How does a small helical binder grip a surface that mixes long, positively charged side chains with small nonpolar ones? That is the problem posed by this helical site on a nucleic acid-binding protein from Streptomyces, where arginines and a lysine lie alongside alanines and valines.

Target sequence: MAKPYDFPSDLLAGQEELHQVRAELSALLKRLPWSVVPLDGFSDDNGWRKVERPASPGWTEDEQAEVEKLRQREHELAVFVSGHRFWSELAATERVDARMKLKHAHEAPAQDED

Starting binder, 66 residues: QSESERIFKSLLEDLKAAVGKYSKKEVAFYLDIIKDVGFSSSQEKKFKEVFKKNFSDIKEVKKYLQ

Backbone model:
Amino acid sequence: MAKPYDFPSDLLAGQEELHQVRAELSALLKRLPWSVVPLDGFSDDNGWRKVERPASPGWTEDEQAEVEKLRQREHELAVFVSGHRFWSELAATERVDARMKLKHAHEAPAQDED
Amino acid sequence: QSESERIFKSLLEDLKAAVGKYSKKEVAFYLDIIKDVGFSSSQEKKFKEVFKKNFSDIKEVKKYLQ
Repeated sequence: MAKPYDFPSDLLAGQEELHQVRAELSALLKRLPWSVVPLDGFSDDNGWRKVERPASPGWTEDEQAEVEKLRQREHELAVFVSGHRFWSELAATERVDARMKLKHAHEAPAQDED
Repeated sequence: QSESERIFKSLLEDLKAAVGKYSKKEVAFYLDIIKDVGFSSSQEKKFKEVFKKNFSDIKEVKKYLQ
């Protein structure tokens, strides 16, 4: 009979915000050009091999700043979650399981896991 | 003693205690934590020494050590 861990509310909130920040960062990166720096496109077809690269307009200063802000917040939250004193209160044999359960706590523990 | 150093020591201690006890999935999970937090080169060297000595048969560890 497994007991759920009694995660402190600040730890739960930190993990939740970490998930939100990662989702925002992922969505932002998908909308941005493949290269941060402006690069010309390139195409060279020498008859038996084709080499090409699309142009990239680069990222604006605002786009770079927004990505950096999200990365900074992501790091701060990762440090907060991983370094929470709650983990030191658990036996070593419980810590890995507890950390994994916290990471997945928001993933709809759907009482119908069957 | 900084927050980073406290977390480093805690995770390193957990990883050393894991030798012979943690599954491959559990070791890989700790590797993800280490990557998420980010550590200095000297701290990463110490993690890599433990991984290389004790967990080198794990796919994710082999990739990290490259």

Nothing here is measured in a lab: structures and outcomes alike are computed. Each design is made from the best one so far, which I call the reference, and is compared with it. All edits are in the binder.

The first design is K45S, and its predicted effect is inconsequential. Position 45 sits in helix 3, where neither lysine nor serine makes steady contact with the target, so there is little at stake. The starting binder stays the reference.

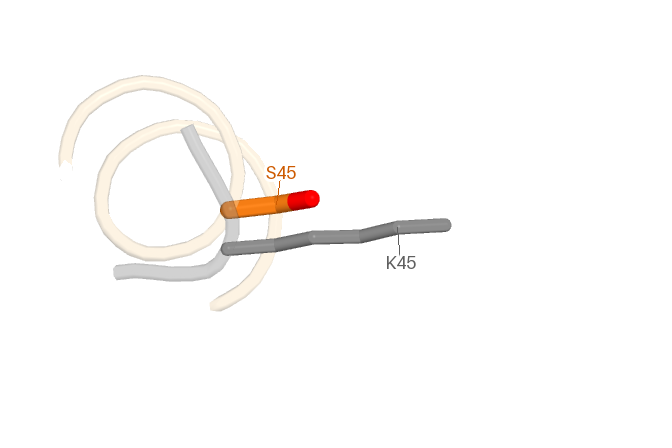
K45S, with no target residue near enough to draw; close-ups show the old side chain in gray, the new one in orange and target residues in blue. Here and below, any dashes link polar atoms that lie close in one sampled model; only those that persist from model to model count as bonds in the text.

With D14F, predicted affinity decreases sharply. D14, in helix 1, lies against the target's R95 and forms a salt bridge with it, while the variant has no reliable pose. Phenylalanine removes the charge and adds a bulky ring, and either change could be responsible.

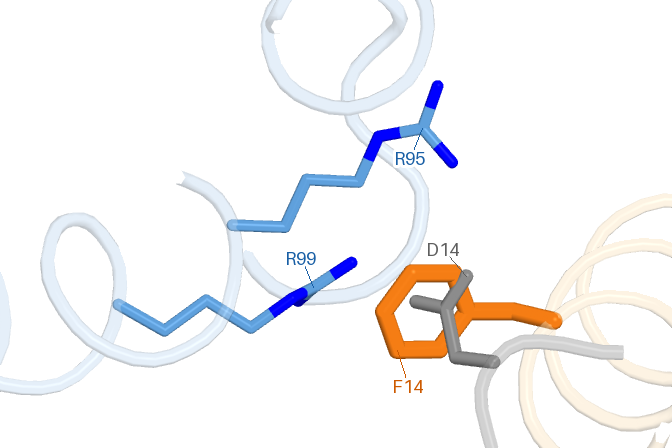
D14F beside target R95 and R99.

Versus the reference, Y30G is predicted to be the weaker binder. Y30, in helix 2, rests on the target's V96 and R99, and with glycine the placement becomes uncertain. Glycine offers no side chain to pack and tends to loosen helices, so the cost may fall on both interface and fold.

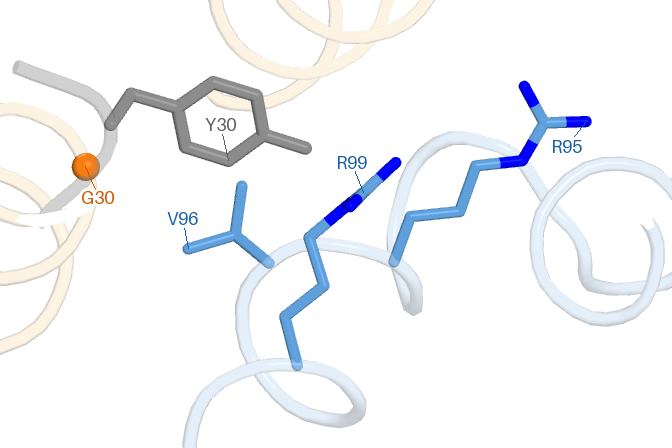
Y30G with target R95, V96 and R99.

After F29Y, the computed affinity is lower. F29, also in helix 2, packs against the target's R99, M100 and K103, all of which have long aliphatic stretches. The tyrosine variant cannot be placed with confidence. Its only addition is a hydroxyl, which may lack room or a hydrogen-bonding partner here.

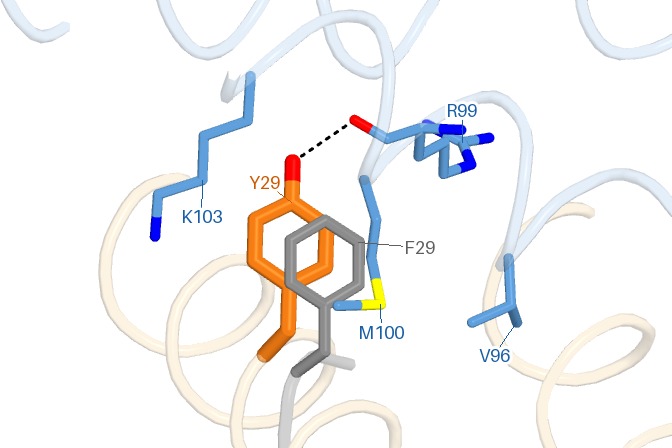
F29Y among target V96, R99, M100 and K103.

Y22D/K25A/I34V comes out better in the prediction and becomes the reference. The loop residue Y22 packs on the target's V96, whereas D22 has no steady contact. In helix 2, K25 only grazes target M100, A25 lightly brushes target A92, T93 and V96, and position 34 has no lasting contact in either form.

The pose also shifts. Binder S4 gains a hydrogen bond to target H75, binder E26 moves from target V96 to A92, and binder F29 leaves target M100 and gains W87. Binder D14 loses its salt bridge to target R95, so that pair is evidently dispensable in the new arrangement. The reseating may explain the gain, but no single edit can take the credit.

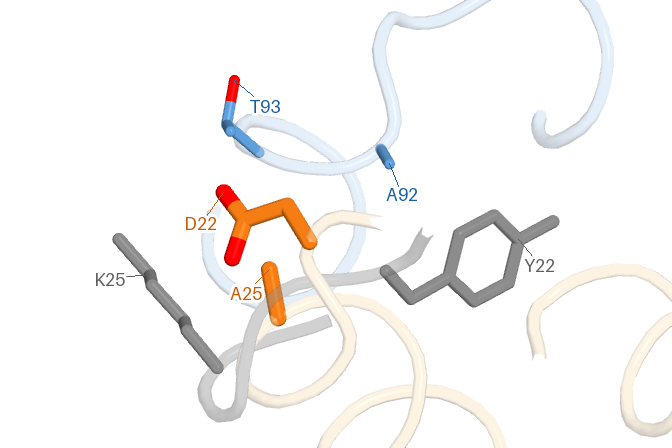
Y22D and K25A near target A92 and T93, with the old binder laid onto the new pose.

A25P is predicted to engage the target more strongly, and it is carried forward. Alanine's glancing touch becomes real packing on the target's A92 and T93, although binder I7 loses contact with target G83 and binder I33 with target R99. Proline is usually tolerated near the start of a helix, as here, and its compact ring probably fills the gap while stiffening the backbone.

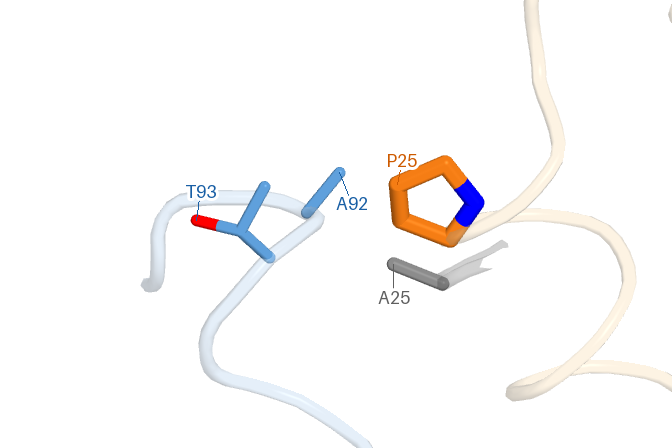
A25P against target A92 and T93.

For I7E, the predicted verdict is strongly detrimental. Position 7, in helix 1, packs on the target's V79 before and after. Binder S4, however, loses its hydrogen bond and packing with target H75, and a new salt bridge from binder E26 to target R95 does not compensate. A carboxylate is costly to shield from water against valine, which may unsettle this end of the interface.

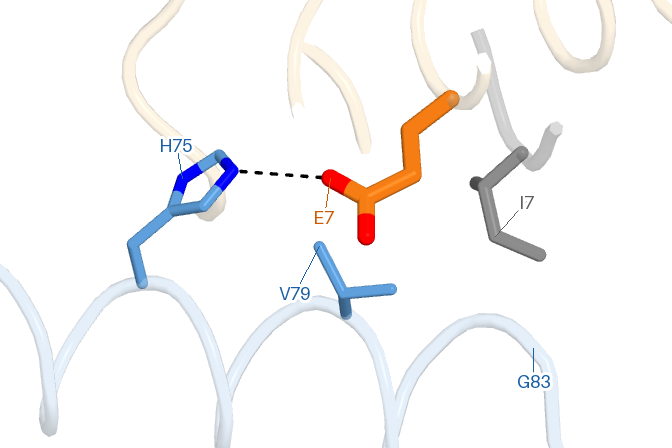
I7E near target H75, V79 and G83.

Predicted affinity falls steeply following E3P/F29Y/G38S. In the reference, E3 in helix 1 lies on the target's V79, F29 packs on target W87, R95 and R99, and the loop residue G38 just reaches target H75. The variant yields no trustworthy pose. F29Y is a suspect because it hurts on its own, but that result comes from the earlier pose, and the other edits may contribute.

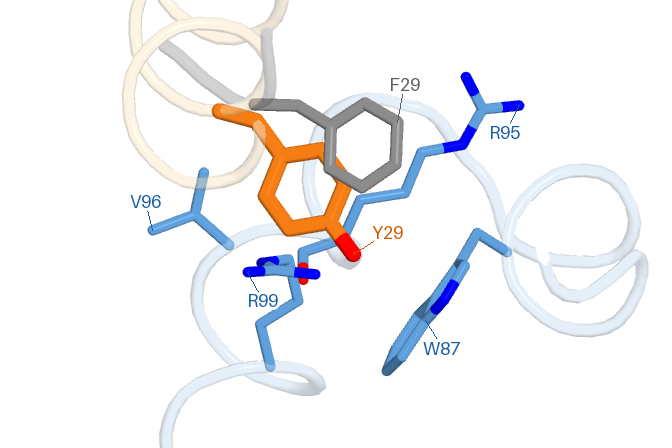
F29Y with target W87, R95, V96 and R99, the variant laid onto the earlier design's pose.

D32N is expected to be a much weaker binder than the reference. D32, in helix 2, packs on the target's R99 and forms salt bridges with both R99 and K103. With asparagine, no convincing pose emerges. Since the two side chains are nearly the same size and shape, the negative charge is very likely what matters.

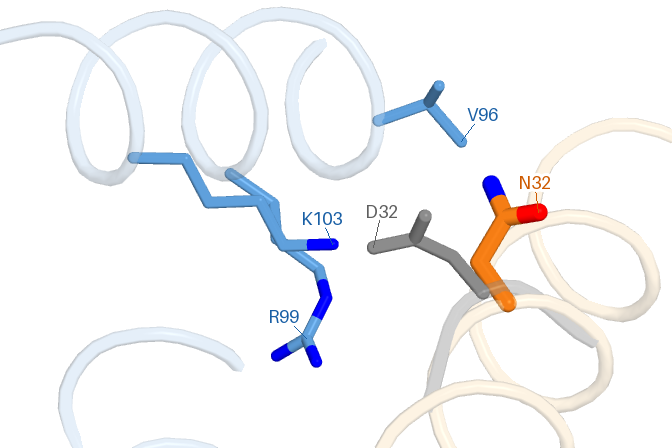
D32N facing target V96, R99 and K103.

After A28W, modelled affinity is far lower. A28, in helix 2, makes only faint contact with the target's V96, and the tryptophan variant has no dependable placement. A light contact need not mean spare room, and the large indole probably crowds the two surfaces apart.

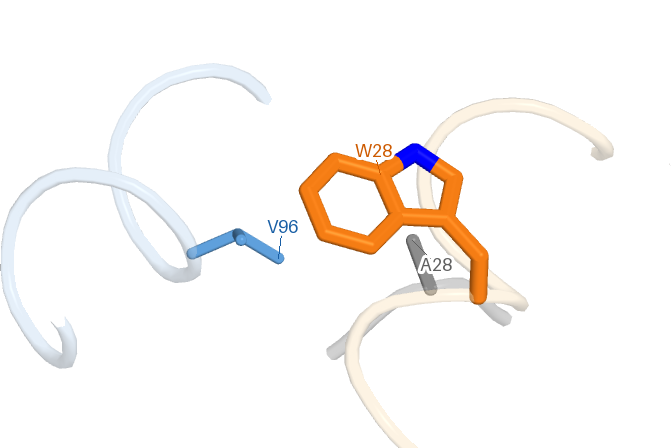
A28W near target V96, the variant laid onto the earlier design's pose.

S4A/E26Q/A28V computes as far worse than the reference. Alanine lacks the hydroxyl of S4, and the hydrogen bond and packing with the target's H75 give way to slight contact with H75 and V79. Q26 packs on target A92 just as E26 does. V28 now packs on target V96 and binder I7 regains target G83, but binder P25 comes off target A92 and T93. The lost hydrogen bond and the lifted proline are both plausible causes, and this design cannot separate them.

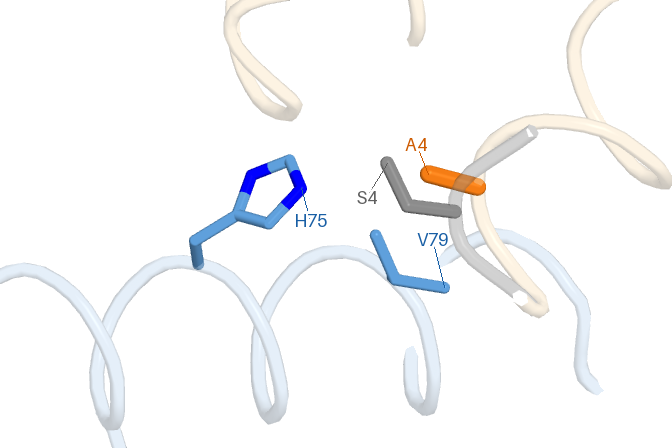
S4A beside target H75 and V79.

With D36N, predicted engagement wanes dramatically. D36, in helix 2, forms salt bridges with the target's R22 and R99, plus a backbone hydrogen bond with R22. The variant's pose is unresolved. As at position 32, an amide keeps the shape but drops the charge, which suggests that these arginines need a carboxylate.

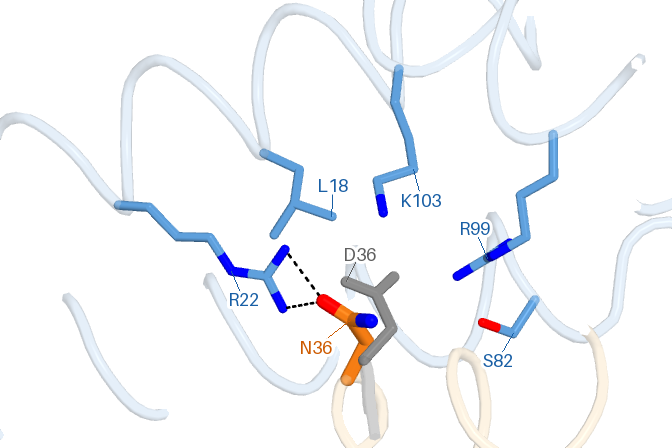
D36N among target L18, R22, S82, R99 and K103.

S4V/I7V/V37A is predicted to be highly detrimental. In the reference, S4 hydrogen-bonds to the target's H75 and I7 packs on target V79. V37, in helix 2, packs on target A78 and makes a backbone hydrogen bond to H75. The variant cannot be positioned reliably. Removing a hydroxyl and shortening two nonpolar side chains may weaken this whole patch, though each edit's share is unknown.

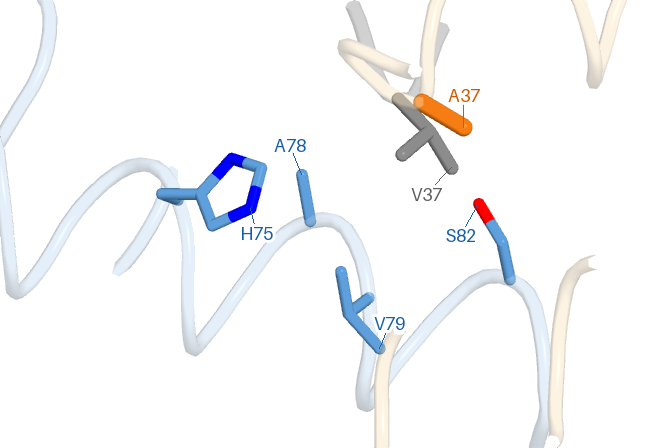
V37A with target H75, A78, V79 and S82.

Following F29A, computed affinity decreases greatly. The ring's packing on the target's W87, R95 and R99 is gone, and alanine merely skims target M100 and K103. The binder shifts, with its R6 hydrogen-bonding to the backbone of target G83, its I7 packing on G83 and its L11 on target R99. Meanwhile binder S4 lets go of target H75, and binder P25 of target A92. Taken with F29Y, this suggests that the pose relies on a large, fully nonpolar side chain here.

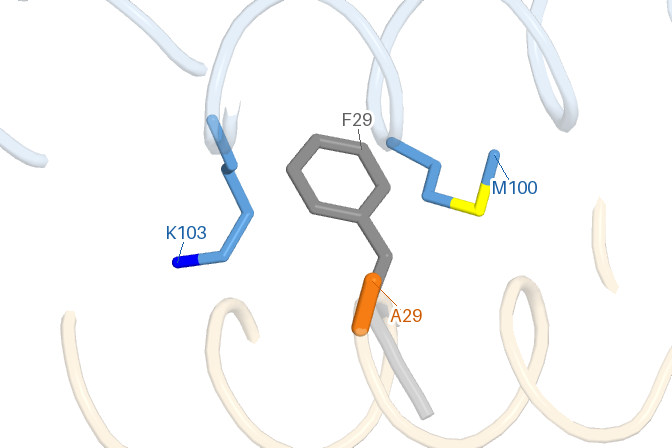
F29A near target M100 and K103, with the old binder laid onto the new pose.

Against the reference, S4E/I33L/D36N is predicted to bind much more weakly. The edits alter the S4 contact with the target's H75, the packing of I33 in helix 2 on target S82, and the D36 salt bridges, and no credible pose results. D36N alone causes a large loss, so we learn little about the other two edits.

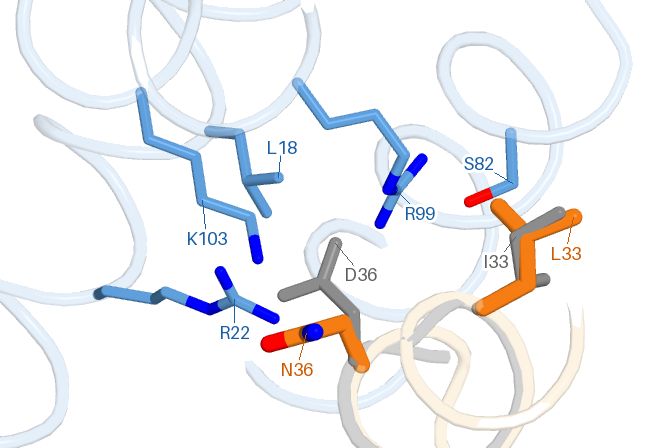
D36N and I33L with target L18, R22, S82, R99 and K103, the variant laid onto the earlier design's pose.

After I7L, the predicted affinity is higher, and the edit is kept. Both isomers pack on the target's V79, so the contacts do not explain the gain. Leucine may fit more snugly, or its greater helix propensity may steady helix 1.

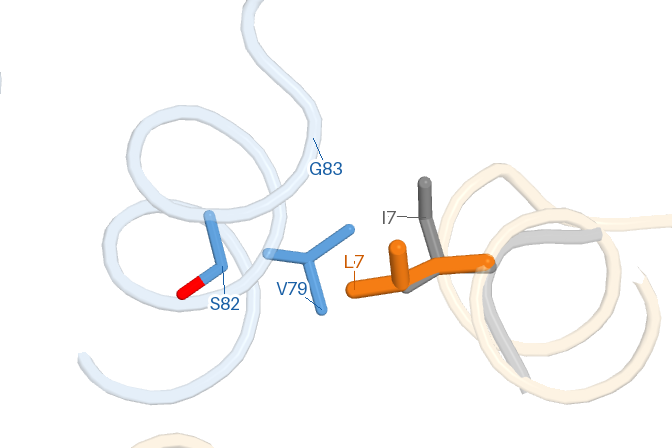
I7L next to target V79, S82 and G83.

The best design overall is therefore I7L/Y22D/K25P/I34V relative to the start. It is predicted to bind far better than the starting binder, with a confidently modelled interface.

Final binder: QSESERLFKSLLEDLKAAVGKDSKPEVAFYLDIVKDVGFSSSQEKKFKEVFKKNFSDIKEVKKYLQ

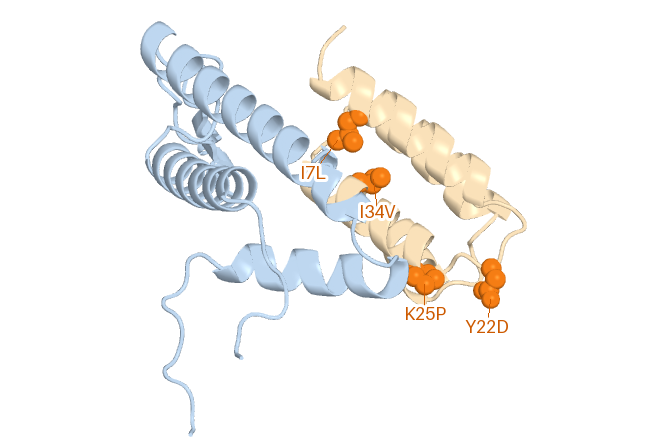
The final complex, with the target pale blue, the binder pale orange and the side chains that differ from the start as orange spheres.

For this target, the predictions favor a binder whose helix 2 pairs charge with close packing. They favor aspartates at binder positions 32 and 36, facing the target's R22, R99 and K103, and phenylalanine at 29 against target W87, R95 and R99. Proline suits position 25 on target A92 and T93, and leucine suits position 7 on target V79. Binder S4 on target H75, E26 on A92, I33 on S82 and V37 on H75 and A78 complete the interface, although none of these four is tested alone.

The predictions argue against neutralizing either aspartate, shrinking or hydroxylating F29, placing an acid at position 7 or putting a bulky ring at 28. Phenylalanine at 14 and glycine at 30 are also disfavored, at least in the starting pose.